Sequence variants of a minibinder against UPF0336 protein EW640_14235

The binder covers a surface of the actinomycete UPF0336 protein EW640_14235 made up of an exposed β-strand and the helices and loops beside it. It is a 90-residue, mostly helical minibinder, with one short strand that pairs with the target's strand through backbone hydrogen bonds. All structures and mutational effects described here are inferred from computer predictions of the complex, and none is measured.

Target sequence: MAVNTELQGASYALPEPYEVSREAIIEFARATGATNRAHRSAEAAAEFGYADVVAPPTFAVIASQRAEALYISSPEAGIDFSRVVHGSEQFTYTRPIVAGDRLNAVCHVDGLREAGGHAMITTRTELTDANSDDAPVVTVTSTIVVRGGEA

Starting binder sequence: HMSRFERKRKVVREIAAEIGKQFDSDAFLRSRGGGTLSLVPLSPEKQAELVRRLRAGLREAGLDVSEERAQRLVLRLEALLAFEVIEELR

The predicted pose of the binder on its target:
Amino acid sequence: MAVNTELQGASYALPEPYEVSREAIIEFARATGATNRAHRSAEAAAEFGYADVVAPPTFAVIASQRAEALYISSPEAGIDFSRVVHGSEQFTYTRPIVAGDRLNAVCHVDGLREAGGHAMITTRTELTDANSDDAPVVTVTSTIVVRGGEA
Amino acid sequence: HMSRFERKRKVVREIAAEIGKQFDSDAFLRSRGGGTLSLVPLSPEKQAELVRRLRAGLREAGLDVSEERAQRLVLRLEALLAFEVIEELR
Repeated sequence: MAVNTELQGASYALPEPYEVSREAIIEFARATGATNRAHRSAEAAAEFGYADVVAPPTFAVIASQRAEALYISSPEAGIDFSRVVHGSEQFTYTRPIVAGDRLNAVCHVDGLREAGGHAMITTRTELTDANSDDAPVVTVTSTIVVRGGEA
Repeated sequence: HMSRFERKRKVVREIAAEIGKQFDSDAFLRSRGGGTLSLVPLSPEKQAELVRRLRAGLREAGLDVSEERAQRLVLRLEALLAFEVIEELR
């Protein structure tokens, strides 16, 4: 099984924006131990200058993974999920995600490289504000390593 | 009232969210989100804890997995591949 390197440079867009609810943010914050009241209360968020409950920084993966999944789960990608052995995640923010946001997401396959029987995959998912002419919100960059043919 | 799959999905999502709680929300909010943040790699002790919790939660949802399988699932959750893990466990 080989990762399809012909897909380097491909893009995968969510067909509809991800709608950010207050409830989703609060549930995520509780589950992840993000205790700042701005993640649970619009009044507390307003003290920081935000319009509504603010998502913790890793919440972006809820939207970005949906776009990334269009690539990763596609048959043409050639990815065997049981062989993932390494991963990292980086978030580059223009502004935090806030309840009420509608986020367009486009996943770009920036890097596909095979070496030594492993595949190294880099994706970059841009989350943009569907309510504001796709103004940038956050870019989520993922790097994963997929082991070839062993164990 | 949740199905076995719904219970497995909940356990996986709780573990994935735990992996994300490492960030300093106060600093993030004060900077107004500007900048770049990276996940801090989990310590071996934290990885072992998440493996135990995943195994226990899946067992309560009706699925016994080996320690080795649970270790690989946690590594995939560290890669933020929760969707793929959930589909594997369907």

Each design is made from the best design so far and compared with it, and every mutation is in the binder.

Predicted affinity after mutating Arg13 to Gln turns out about the same as that of the starting design. In the binder's first helix, the arginine has no steady partner, whereas the glutamine rests against target Ala31. Binder Leu75 and Leu80 also gain contacts with target Val85 and Phe91, respectively. These additions bring no evident benefit, and the starting design is kept.

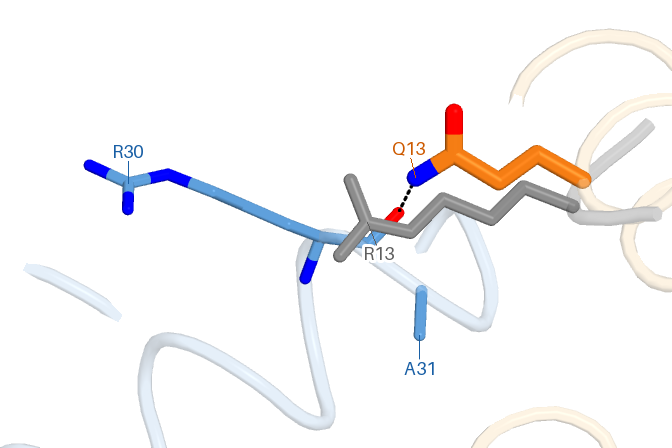
Arg13 to Gln, with the old binder laid onto the new pose, showing the old side chain in gray, the new one in orange and target Arg30 and Ala31 in blue. Each close-up shows one of several predicted models, with close polar atoms joined by dashes; a bond that most other predictions lack is treated as absent in the text.

If Phe83 is mutated to Val, binding is predicted to improve. The phenylalanine, in the binder's fifth helix, makes no consistent contact, while the valine sits against Glu27 in a target helix. A smaller hydrophobic side chain may fit between the two helices where an aromatic ring cannot settle. Val83 is carried forward.

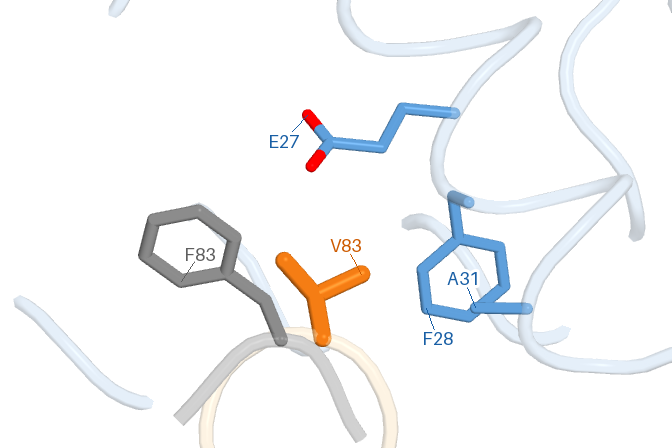
Phe83 to Val, with the old binder laid onto the new pose, beside target Glu27, Phe28 and Ala31.

Ser38 to Glu makes no appreciable difference to predicted complex formation. On the binder's strand, the serine only grazes target Glu89 and Gln90, and the longer glutamate extends this light contact to Ser88 without forming a firm interaction. Ser38 is retained.

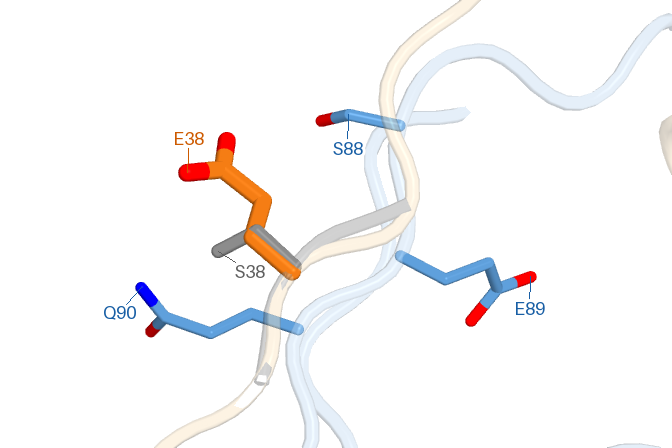
Ser38 to Glu, with target Ser88, Glu89 and Gln90.

Incorporating Gly34 to Lys together with Ser38 to Arg is not expected to alter affinity. The lysine, in the loop before the binder's strand, brushes target Tyr93 as the glycine does and just reaches Thr94. The arginine replaces the serine's light contacts with a hydrogen bond to target Gln90. Position 38 thus appears to tolerate either charge, although the arginine is not tested alone. Neither mutation is kept.

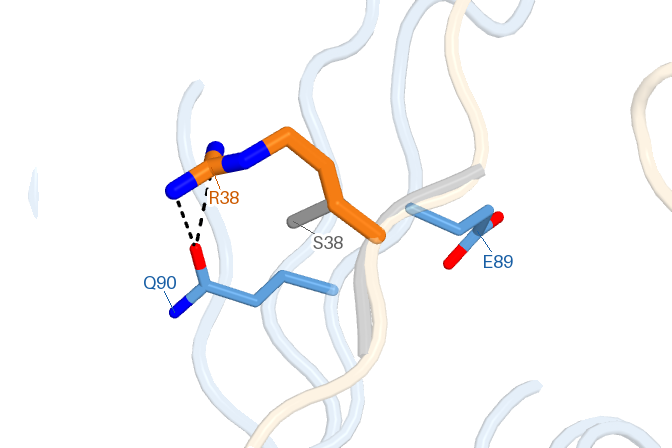
Ser38 to Arg, with target Glu89 and Gln90.

Against the target, the Ala17 to Asn form is predicted to perform on a par with the best design so far. The alanine, in the first helix, lies at the margin of target Thr32 and Gly33. The asparagine reaches Gly33 and uses its amide to hydrogen bond to that residue's backbone. Binder Leu37 meanwhile trades target Tyr93 for Phe91, and binder Leu39 gains target Thr58 and Phe91. The new bond may only repay the cost of taking the amide out of water. Ala17 stays.

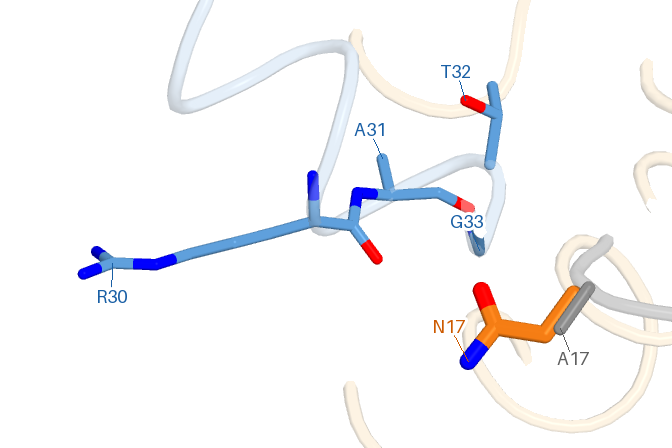
Ala17 to Asn, with target Arg30, Ala31, Thr32 and Gly33.

Following Gly35 to Asp and Leu81 to Thr, the binder is predicted to bind less tightly. Both positions are in loops. Residue 35 keeps its backbone hydrogen bond with target Tyr93, and residue 81 remains in faint contact with target Gln65, so the contacts do not explain the loss. Glycine allows backbone angles that are costly for other residues, which could matter at the entry to a strand, but either mutation could be responsible. Both are dropped.

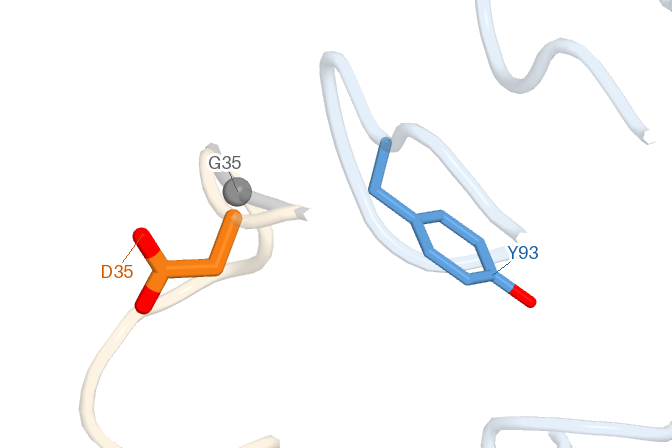
Gly35 to Asp, with target Tyr93.

Computed affinity after mutating Leu29 to Phe turns out lower. The leucine projects from the binder's second helix into a pocket lined by target Asn36, Ala38, His39, Phe48, Tyr50 and Val54, and makes a backbone hydrogen bond to Tyr50. The phenylalanine cannot be placed reliably, so its contacts are unknown. A plausible reading is that a pocket suited to leucine has too little room for a rigid ring. Leu29 is retained.

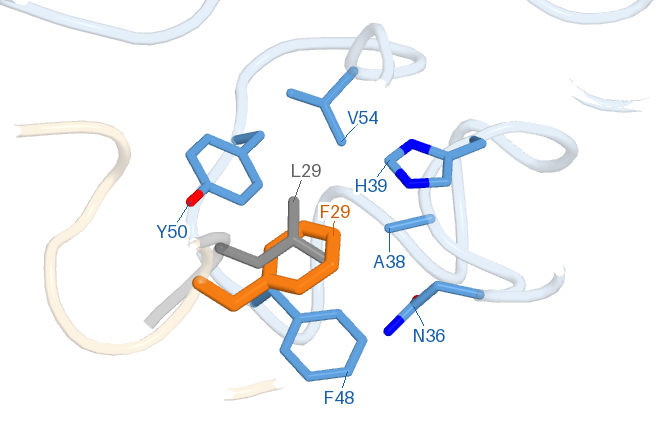
Leu29 to Phe, with target Asn36, Ala38, His39, Phe48, Tyr50 and Val54.

If Leu37 is mutated to Pro, modelled binding is essentially untouched. This strand residue keeps its contact with target Pro57 and its backbone hydrogen bond with Phe91, while its side chain exchanges target Tyr93 for Phe91. The neighbouring hydrogen bonds from binder Gly35 to target Tyr93 and from binder Thr36 to target Thr92 are lost, and binder Ser38 settles against target Gln90. Proline usually disturbs strands, and the new packing may compensate here. The mutation is not carried forward.

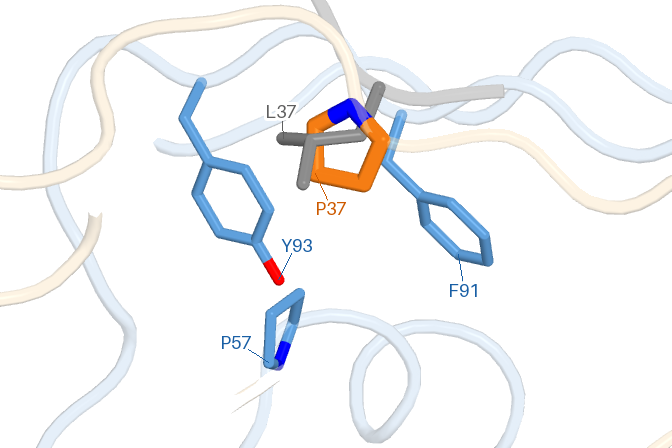
Leu37 to Pro, with target Pro57, Phe91 and Tyr93.

For binder Phe28 to Trp, the predicted consequence for complex formation is neither a gain nor a loss. In the second helix, both aromatic side chains lie against target Pro57, Tyr93 and Pro96, and the larger indole also reaches Pro56. However, binder Phe23 loses target Pro57, binder Leu29 loses target Ala38, and binder Ser25 loses its hydrogen bond to target His39. The extra bulk seems to be accommodated at its neighbours' expense, and the phenylalanine stays.

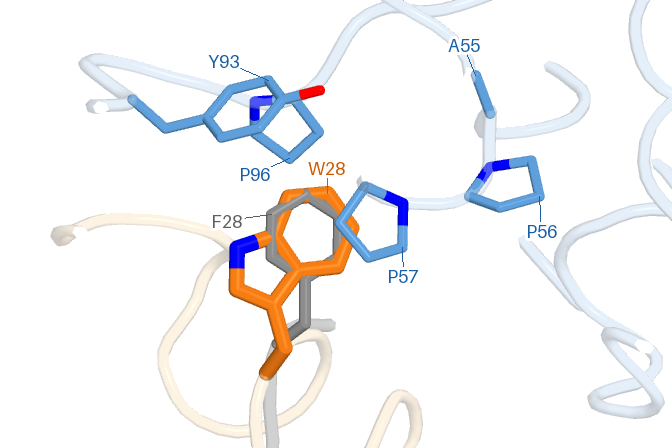
Binder Phe28 to Trp, with target Ala55, Pro56, Pro57, Tyr93 and Pro96.

Incorporating Leu81 to Gln is predicted to boost affinity greatly. From the loop between the binder's fourth and fifth helices, the leucine only skims target Gln65, whereas the glutamine forms a hydrogen bond with it. An amide can both donate and accept hydrogen bonds, and probably suits this polar partner better than a hydrocarbon does. Reach may matter too, since the shorter threonine tried earlier makes no such bond. Gln81 joins Val83 in the best design so far.

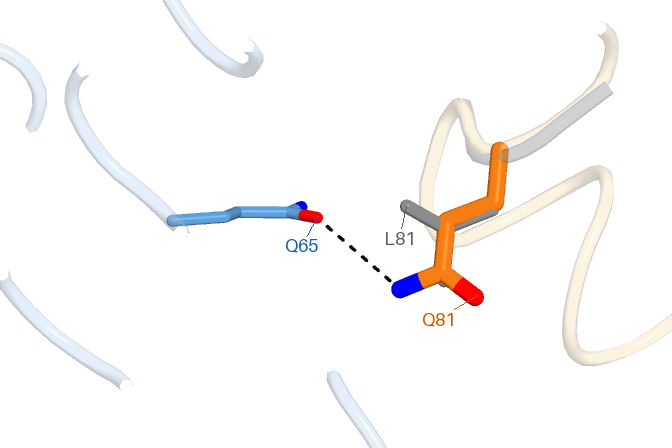
Leu81 to Gln, with target Gln65.

Against the target, the form carrying Arg32 to Pro and Leu80 to Gly is predicted to perform far worse than the best design so far. Both are loop positions. The arginine hydrogen bonds to the backbone of target Phe48 and Gly49 and lies against Tyr50, and the proline gives these up for a contact with target Pro96. The leucine covers a largely nonpolar patch of target Thr58, Val61 and Phe91, while the glycine only grazes target Phe28 and Val61. Elsewhere, binder Arg13 gains target Ala31 and binder Pro41 loses target Gly87. Lost hydrogen bonding and lost hydrophobic burial are both plausible causes, but their shares cannot be separated. Neither mutation is kept.

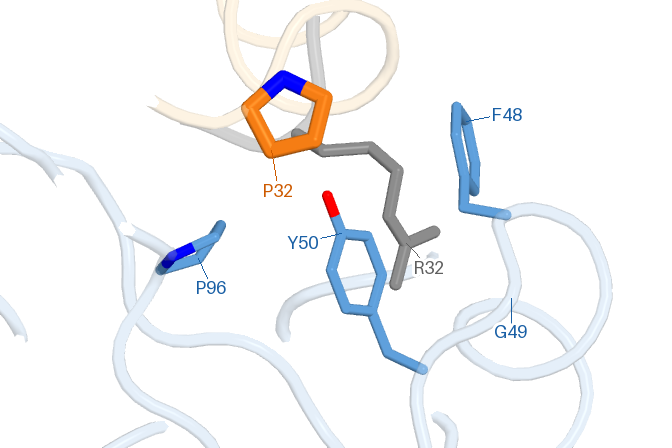
Arg32 to Pro, with target Phe48, Gly49, Tyr50 and Pro96.

Following Thr36 to Leu, the binder is expected to bind about as tightly as the best design so far. This strand position still contacts target Gln90, but without a hydroxyl it loses the hydrogen bond to target Thr92. Binder Arg13 and Leu37 gain contacts with target Arg30 and Phe91, respectively. The bond therefore seems either dispensable or readily offset. Thr36 is retained.

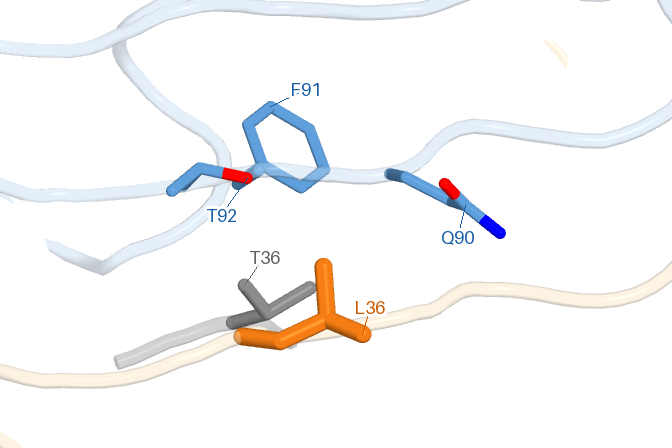
Thr36 to Leu, with target Gln90, Phe91 and Thr92.

Modelled affinity after mutating Ala79 to Tyr turns out essentially unchanged. The alanine, in the fourth helix, touches target His86 and makes a backbone hydrogen bond to Gln65. The tyrosine keeps that bond, lies against target Gln65, Glu89 and Ile144 in place of His86, and hydrogen bonds to Glu68. Binder Arg13 gains target Arg30 and Ala31, but binder Phe23 and Arg32 lose target Phe91 and Tyr50, respectively. Those losses may cancel the richer local contacts. Ala79 stays.

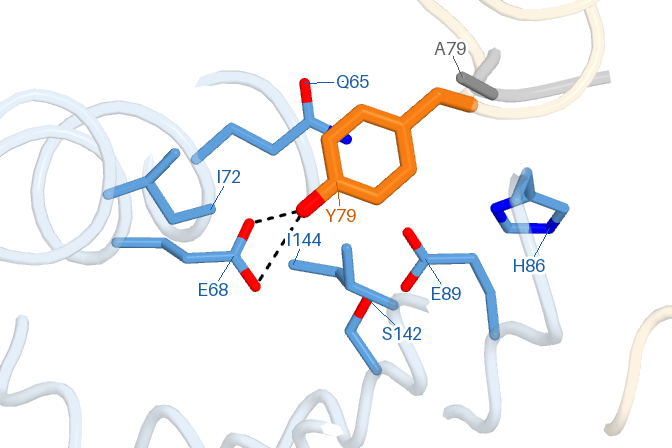
Ala79 to Tyr, with target Gln65, Glu68, Ile72, His86, Glu89, Ser142 and Ile144.

If Arg13 is mutated to Gln again, now alongside Val83 and Gln81, binding is predicted to improve. In this background the arginine rests on target Gly33, and the glutamine makes only glancing contact with target Arg30, Ala31 and Gly33, so the contacts do not account for the gain. Removing a positive charge near target Arg30 might help, but because the same mutation is neutral in the starting design, any such benefit appears to depend on the rest of the binder. Gln13 is carried forward.

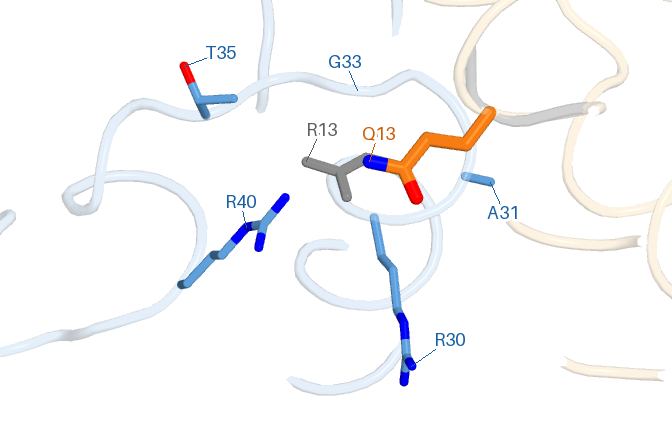
Arg13 to Gln, with target Arg30, Ala31, Gly33, Thr35 and Arg40.

For Ala79 to Ile combined with Gln81 to Lys, the predicted consequence for complex formation is a loss. Both positions keep their hydrogen bonds to target Gln65. The isoleucine exchanges target His86 for Phe81 and Gly87, and the lysine lies along target Gln65 and Phe81. Binder Pro41 shifts from target Gly87 to His86, binder Ala16 loses target Thr32, binder Leu75 gains target Val84, and binder Ser38 hydrogen bonds to target Gln90. The contacts offer no clear cause, although a β-branched residue in the helix or a partly buried charge could be costly. Both mutations are dropped.

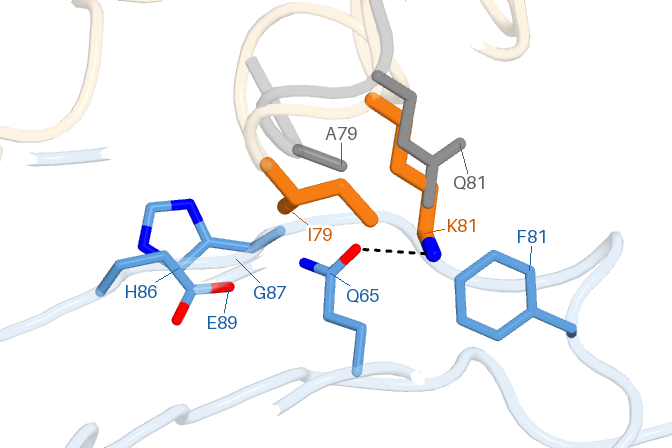
Ala79 to Ile and Gln81 to Lys, with target Gln65, Phe81, His86, Gly87 and Glu89.

Incorporating Val40 to Pro and Leu75 to Arg is expected to raise affinity. Just past the binder's strand, the valine lightly touches target Ser88, and the proline also brushes Gly87. In the fourth helix, the arginine lies against target Val85, which the leucine scarcely reaches. Binder Leu80 gains target Glu89, while binder Ala16 loses target Thr32, and the hydrogen bonds from binder Asp26 and Arg32 to target Asn36 and Gly49, respectively, disappear. Proline may stiffen the loop, and arginine's long aliphatic stem may cover Val85 while its charge stays in water, but neither mutation is tested alone. Both are carried forward.

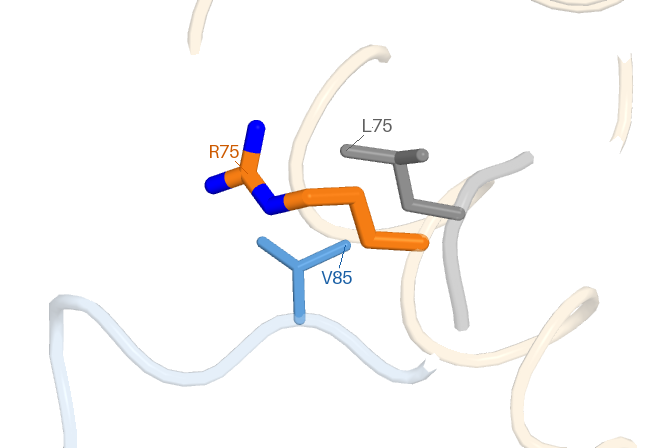
Leu75 to Arg, with target Val85.

Against the target, the Ala17 to Ser form is predicted to perform about as well as the best design so far. Both small side chains remain at the fringe of target Thr32 and Gly33, and binder Asp26 regains its hydrogen bond to target Asn36. As with asparagine, a polar group at this first-helix position brings no evident advantage, and Ala17 is retained.

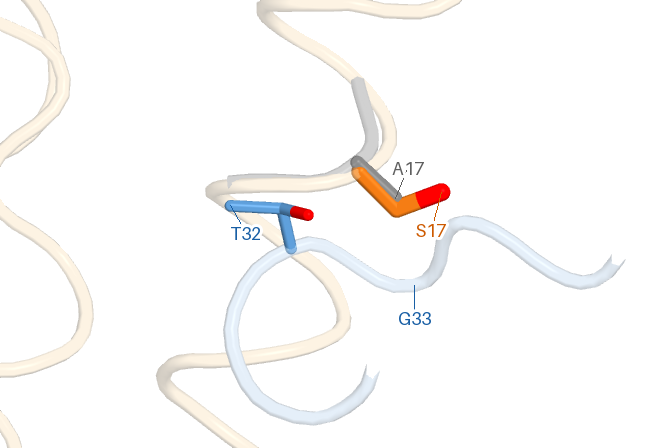
Ala17 to Ser, with target Thr32 and Gly33.

The best design overall carries Arg13 to Gln, Val40 to Pro, Leu75 to Arg, Leu81 to Gln and Phe83 to Val. It is predicted to bind far better than the starting design, and its interface is modelled with confidence.

Final binder sequence: HMSRFERKRKVVQEIAAEIGKQFDSDAFLRSRGGGTLSLPPLSPEKQAELVRRLRAGLREAGLDVSEERAQRLVRRLEALQAVEVIEELR

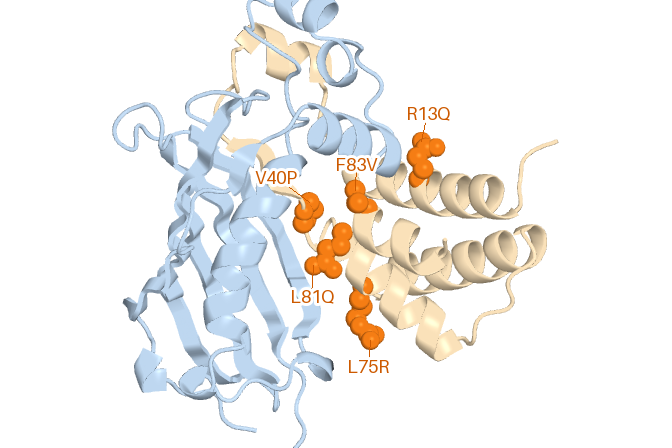
The whole final complex, with the target in pale blue, the binder in pale orange and the side chains that differ from the start as orange spheres.

The predictions favor a binder that pairs the backbone of residues 35, 37 and 39 with target Tyr93, Phe91 and Glu89, and flanks this pairing with well-fitted hydrophobic side chains. These are a leucine at 29 in the pocket around target Phe48 and Tyr50, aromatic rings at 23 and 28 near target Pro57, and a leucine at 80 over target Thr58, Val61 and Phe91. Among polar contacts, they favor a glutamine at 81 facing target Gln65, the largest single gain, and are consistent with keeping an arginine at 32 to bond to the target's backbone. They also favor a compact valine at 83, a glutamine at 13 once Gln81 and Val83 are present, and Pro40 with Arg75 as a pair.

Binder positions 17, 28, 36, 37 and 38 tolerate the substitutions tried without benefiting, and added contacts alone are a poor guide to predicted affinity. The predictions disfavor phenylalanine at 29, along with three combinations whose members are not tested separately: Asp35 with Thr81, Ile79 with Lys81 and, most strongly, Pro32 with Gly80.